# Mutating a minibinder against a Bacteroidota nucleotidyl transferase domain protein

The binder covered a largely helical surface of its target, a polymerase nucleotidyl transferase domain-containing protein from Bacteroidota. Aromatic side chains lay across this patch, with polar and charged residues around them.

Target sequence: MKLIENNIQKIFALCKKYKVSKLFVFGSILTDRFNDDSDVDFVVSFNKVEVNDYFDNYFDFKYSLEELFGRKVDLLEEQTIKNPYLKKNVDATKALIYG

Starting binder, 82 residues: SPNYSLEEKREIYEIGIAIARKTYKDLIEKGNITIKEVKKMKQLVALIRYALPDKELMKKHRGFLDNLEAKLDEILRILKAQ

Predicted complex (target, then binder):
């Protein structure tokens, strides 16, 4: 969680820029296994954007987080999680960052 | 996504299909495909499927999406076996 805390204001600015409604972290960042080689796992929901901007907005937000953290980011839109066991585990363990 | 009209969701879906076709074509033509690139395409397919509220559009493009996802899965298996 230090990675999030140290960058929290930049994360909030990106969330505002890309019309994020809610941002959660999940996975190894919430455990003692998180290290410098770990991906950072997020769940996101967006406010409405122009239809032509939907995919660019998603990927530009993802790339901006990767730029900020200097590592790979896994960005899941909440409504695209189809595996019910993954969804249950993510929903049980996720921590709210923005929104 | 909440608050999109049915017509807006149809537009998002068709835009996604066009992006997927071009991105896959460009990726194959480039060669030297990476695991990261394949996973990015799989994420794009997942987003397109989510944007689909319309069963008629789903039927129209389901074959393309299923075939693309199958190709990406096979490429991923090959790359991971290296």
């Amino acid at each position: 969680m230090k990675l999030i805390e140290n960058n929290i204001q930049k994360i909030f600015a990106l969330c505002k820029k890309y019309k994020v409604s809610k941002l959660f972290v999940f996975g190894s960042i919430l455990t003692d296994r998180f290290n410098d080689d770990s991906d950072v796992d997020f769940v996101v929901s967006f406010n409405k954007v122009e239809v032509n901007d939907y995919f660019d907005n998603y990927f530009d937000f993802k790339y901006s987080l990767e730029e900020l953290f200097g590592r790979k980011v896994d960005l899941l839109e909440e409504q695209t999680i189809k595996n019910p066991y993954l969804k249950k585990n993510v929903d049980a363990t996720k921590a709210l960052i923005y929104g | 996504s909440p608050n999109y009209s049915l017509e807006e969701k149809r537009e998002i879906y068709e835009i996604g299909i066009a992006i997927a076709r071009k991105t896959y074509k460009d990726l194959i033509e480039k060669g030297n495909i990476t695991i990261k690139e394949v996973k990015k395409m799989k994420q794009l397919v997942a987003l397109i499927r989510y944007a689909l509220p319309d069963k008629e559009l789903m039927k129209k493009h389901r074959g393309f999406l299923d075939n693309l996802e199958a190709k990406l899965d096979e490429i991923l298996r090959i790359l991971k076996a290296q």

Binder helices 1 and 2 met the aromatic patch, while the binder's opening loop lay beside target K48 and V49. Residues belong to the binder unless labelled as the target's. All structures and outcomes described here were predicted by computer, and none was measured in a laboratory.

## 1. Positions 1 and 16

Mutating S to Y at position 1 and G to W at position 16 gave a variant that scored far below the start. S1, in the loop, had grazed target E77 and Q79, and G16, in helix 1, had grazed target F55. Tryptophan may have been too large for glycine's place, but the variant could not be positioned reliably.

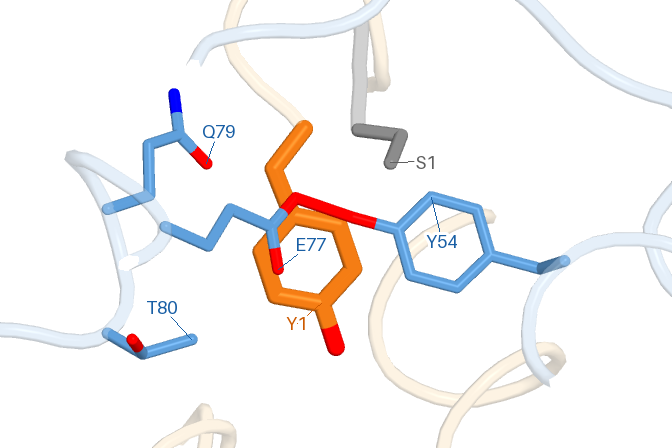
S to Y at position 1 near target E77 and Q79, with the old side chain gray, the new one orange and target residues blue. Each close-up shows one of several predicted models, with close polar atoms joined by dashes; the text goes by what most predictions agree on, which may be fewer bonds.

## 2. Positions 44 and 47

This variant combined L to W at position 44 with L to V at position 47 and scored below the start. Both helix 2 leucines had rested against target F59, with L47 also meeting target F55 and Y58. No dependable complex emerged, perhaps because enlarging one side chain and shortening the other spoiled the fit.

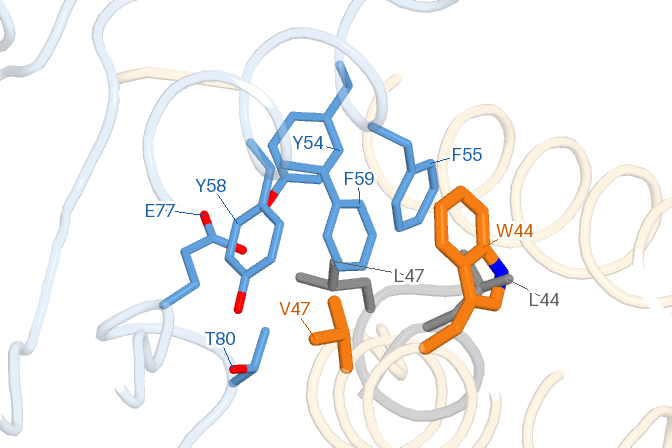
L to W at position 44 and L to V at position 47, with target F55, Y58 and F59.

## 3. Positions 19 and 47

With I to V at position 19 and L to F at position 47, the design scored below the start. I19 and L47 had contacted target F55 from different helices. The variant's placement was uncertain, though this result and the previous one were consistent with leucine's shape suiting position 47.

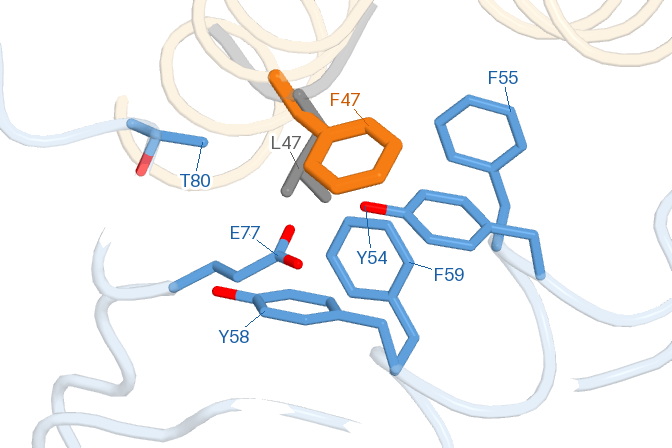
L to F at position 47, overlaid on the earlier pose beside target F55, Y58 and F59.

## 4. Positions 4 and 50

Changing Y to L at position 4 and Y to H at position 50 left the variant scoring far below the start. Y4 had lain against target K48 and hydrogen-bonded to the backbone of target V49, while Y50, in helix 2, had met target T80. Without a trustworthy model of the complex, the cause stayed unresolved.

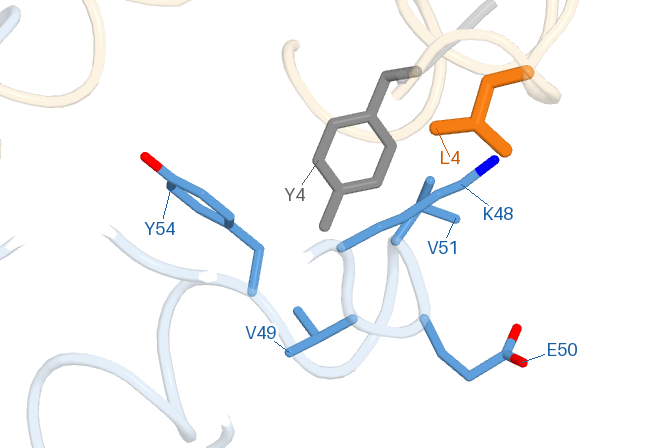
Y to L at position 4, overlaid on the earlier pose beside target K48 and V49.

## 5. Positions 12 and 15

A variant carrying I to V at position 12 and I to M at position 15 scored below the start. In helix 1, I12 had touched target V51, Y54 and F55, and I15 target V51 and N52. Both replacements were hydrophobic, yet no clear binding mode was predicted, suggesting that shape mattered too.

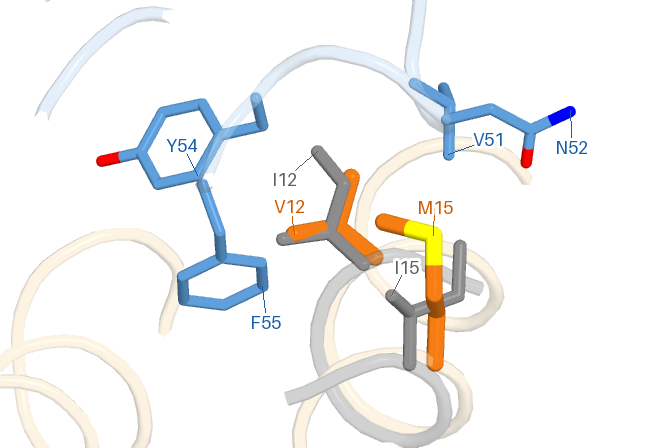
I to V at position 12 and I to M at position 15, with target V51, N52, Y54 and F55.

## 6. Positions 2 and 8

Together, P to S at position 2 and E to R at position 8 scored far below the start. P2 had only brushed target Q79, but E8, in helix 1, had formed a salt bridge with target K48. Arginine could have repelled that lysine, although the modelled arrangement was too uncertain to tell.

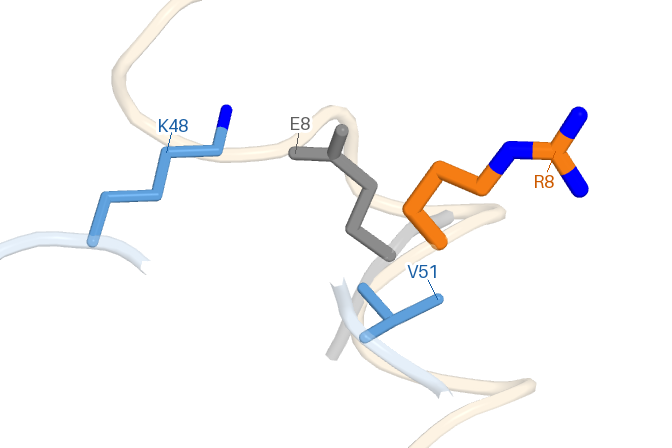
E to R at position 8, overlaid on the earlier pose beside target K48 and V51.

## 7. Positions 11 and 43

Mutating E to K at position 11 and Q to M at position 43 gave a variant that scored far above the start. It became the best design so far, and both mutations were carried forward.

Q43, in helix 2, had hardly reached target F59 and K62, whereas M43 settled against target Y58 and F59. Flexible, nonpolar methionine plausibly suited those rings better than an amide did. In helix 1, K11 only skimmed target V51, on which E11 had rested. Elsewhere, P2 gained contact with target K48, Y50 with target K82, and A51 with target Y54. Neither mutation was tested alone.

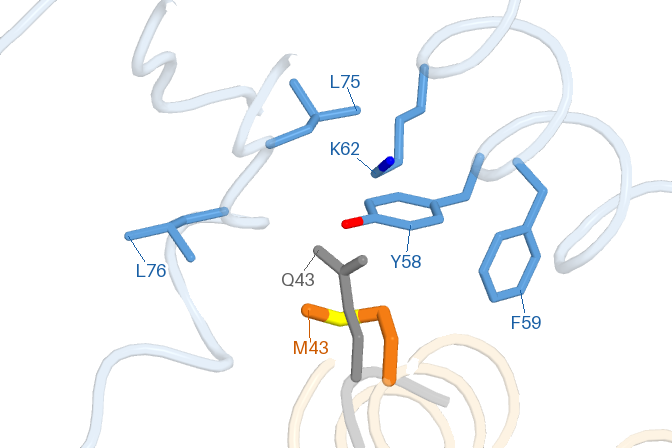
Q to M at position 43, with target Y58, F59 and K62.

## 8. Positions 2 and 8

With P to D at position 2 and E to D at position 8, the variant scored far below the best design so far. P2 had nestled against target N47 and K48, but D2 merely grazed target Q79. D8 kept both the salt bridge to target K48 and the contact with target V51, so losing proline's packing and rigidity was one possible explanation.

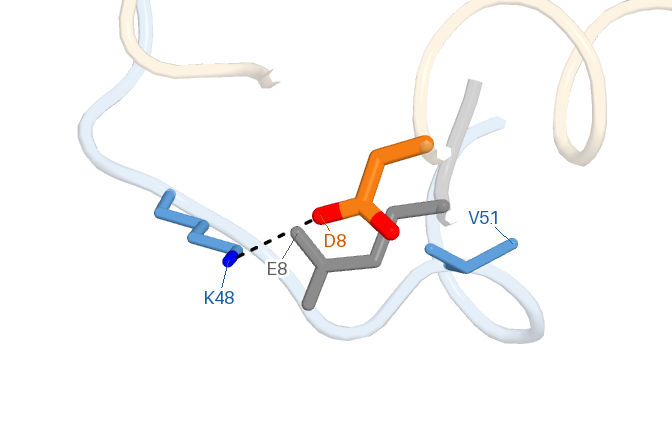
E to D at position 8, with target K48 and V51.

## 9. Positions 50 and 51

The pairing of Y to R at position 50 and A to M at position 51 scored below the best design so far. R50 retained target T80 but lost target K82, and M51 touched target Y54 as alanine had. M43 lost target Y58, L52 lost target Y54, and N3 lost a backbone hydrogen bond to target K48, suggesting a shifted interface.

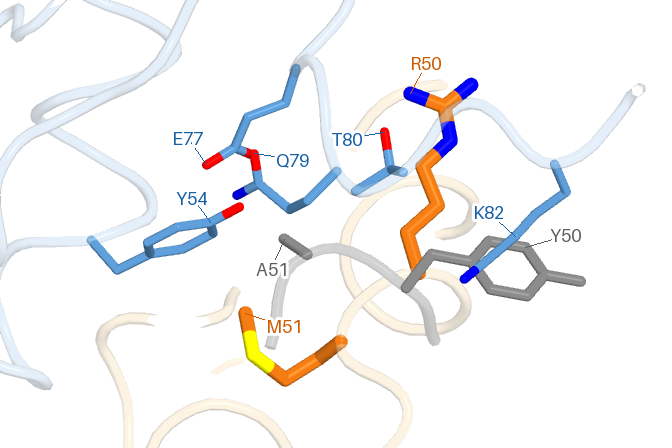
Y to R at position 50 and A to M at position 51, with target Y54, T80 and K82.

## 10. Positions 4 and 16

Next came Y to R at position 4 with G to V at position 16, which scored far below the best design so far. Y4 had contacted target K48, V49 and Y54, and G16 had sat just within reach of target F55. Loss of the ring or crowding at position 16 may have contributed, but no reliable pose was available.

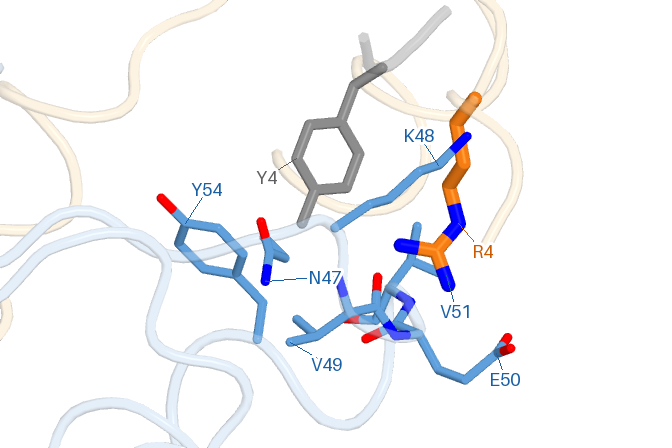
Y to R at position 4, overlaid on the earlier pose beside target K48, V49 and Y54.

## 11. Positions 8 and 44

Introducing E to Y at position 8 and L to W at position 44 produced a variant scoring far below the best design so far. Tyrosine removed the charge that had paired with target K48, and tryptophan added bulk where leucine had fitted against target F55 and F59. Either could have hurt, and the new contacts could not be established.

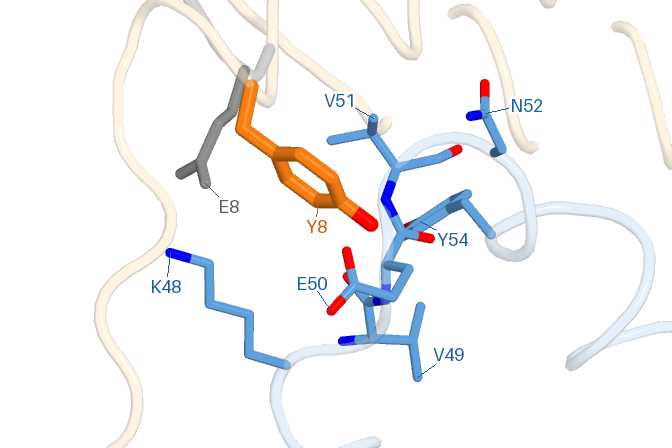
E to Y at position 8, overlaid on the earlier pose beside target K48 and V51.

## 12. Positions 46 and 50

This variant had A to E at position 46 and Y to A at position 50, and scored below the best design so far. A46 had brushed target T80, while E46 found no lasting partner. A50 kept target T80 but no longer reached target K82. P2 also lost target K48, and A51 and L52 lost target Y54.

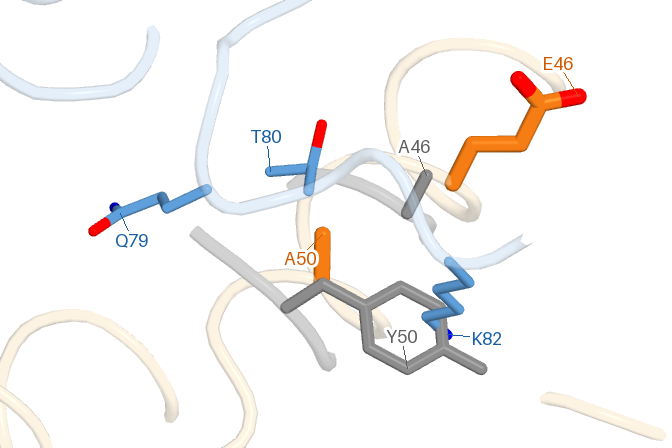
A to E at position 46 and Y to A at position 50, with target Q79, T80 and K82.

## 13. Positions 36 and 50

Combining K to D at position 36 with Y to A at position 50 gave a variant that scored far above the best design so far and replaced it.

K36, in helix 2, had lacked a consistent partner, but negatively charged D36 formed a salt bridge with K72 in a target loop. A50 met target Q79 in place of target T80 and K82. A46 and L47 now pressed on target T80, while A51 and L52 left target Y54. Since A50 also appeared in variant 12, the different outcomes pointed to a benefit from D36, a penalty from E46, or both.

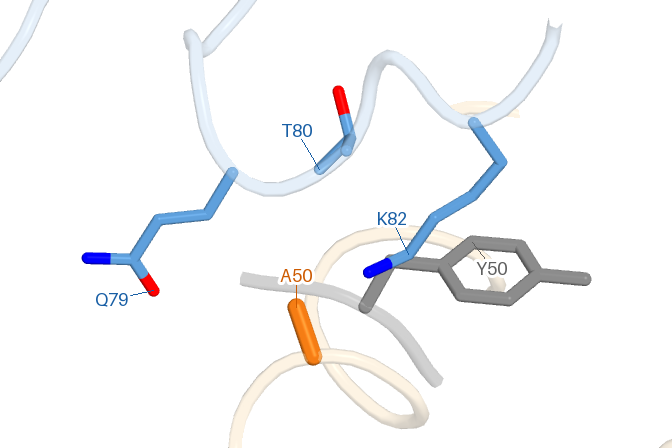
Y to A at position 50, with target Q79, T80 and K82.

## 14. Positions 36 and 40

With D to Y at position 36 and K to D at position 40, the variant scored above the best design so far, and both mutations were kept.

Y36 lay against target K72, trading the salt bridge for packing. Like K40, D40 touched target F59 and hydrogen-bonded to target Y63, but it added a salt bridge to target K62. Placing an acid near that lysine may have outweighed the lost bridge and L47's lost contact with target F59.

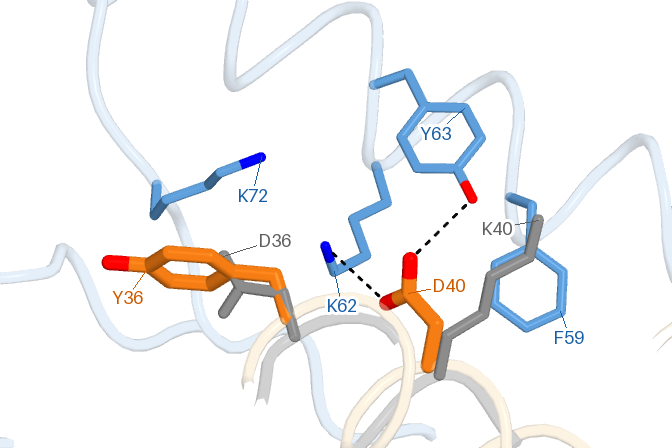
D to Y at position 36 and K to D at position 40, with target F59, K62, Y63 and K72.

## 15. Positions 16 and 48

The variant with G to F at position 16 and I to Y at position 48 scored far below the best design so far. F16 engaged target F55 more fully than glycine had, but Y48 lost isoleucine's contact with that ring and found no stable substitute. The added aromatic contact apparently could not replace the original fit.

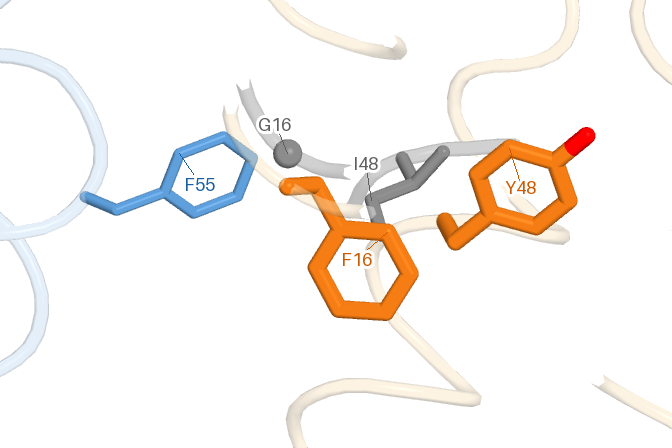
G to F at position 16 and I to Y at position 48, with target F55.

## 16. Positions 4 and 44

Changing Y to R at position 4 and L to R at position 44 left the variant scoring below the best design so far. R4 kept target K48 and V49 but lost target V51 and Y54. R44 kept target F59, but both it and I19 lost target F55. New hydrogen bonds from Y36 to target K62 and E66 seemingly did not offset the reduced hydrophobic packing.

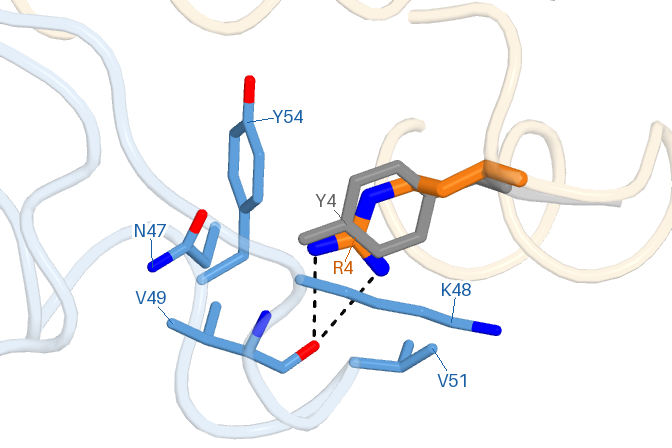
Y to R at position 4, with target K48, V49, V51 and Y54.

## 17. Positions 4 and 36

Together, Y to E at position 4 and Y to R at position 36 scored below the best design so far. E4 made only glancing contacts, and P2 and N3 came away from the target loop around K48. R36 exchanged target K72 for packing against target Y63 and a salt bridge with target E66. The loosened binder loop probably cost more than these contacts returned.

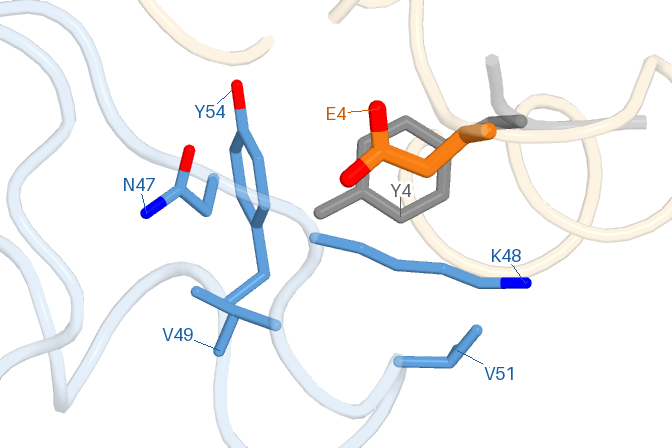
Y to E at position 4, with target N47, K48, V49 and Y54.

## The overall best design and what the predictions favor

Variant 14 was the overall best and scored far above the start, with a confidently predicted interface. It carried K11, Y36, D40, M43 and A50.

Final sequence: SPNYSLEEKRKIYEIGIAIARKTYKDLIEKGNITIYEVKDMKMLVALIRAALPDKELMKKHRGFLDNLEAKLDEILRILKAQ

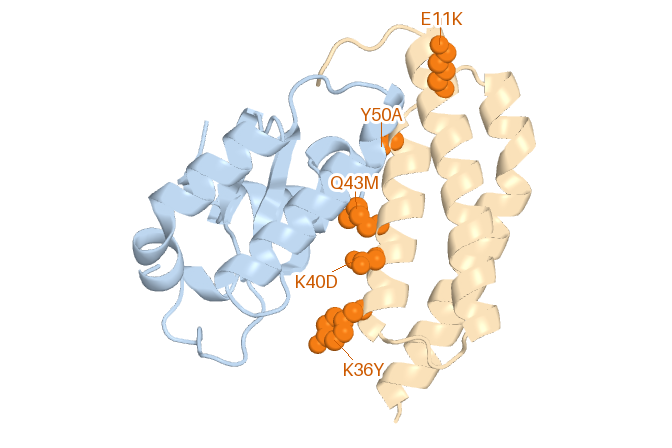
The final complex, with the target pale blue, the binder pale orange and side chains that differ from the start as orange spheres.

The predictions favor medium-sized hydrophobic side chains over target Y54, F55, Y58 and F59: isoleucine at binder positions 12, 15, 19 and 48, leucine at 44 and 47, and methionine at 43. Beside the target loop containing K48, they favor proline at 2 and tyrosine at 4. Around this core they favor acids facing lysines, with E8 meeting target K48 and D40 meeting target K62. Positions 36 and 50 appeared more adaptable, accepting aspartate or tyrosine at 36 and tyrosine or alanine at 50.

The predictions argue against replacing P2 or Y4, removing the acid at 8, enlarging G16, or putting aromatic bulk at 44, 47 or 48 or a positive charge at 44. Because every variant changed two positions at once, each preference for a single residue remains an inference.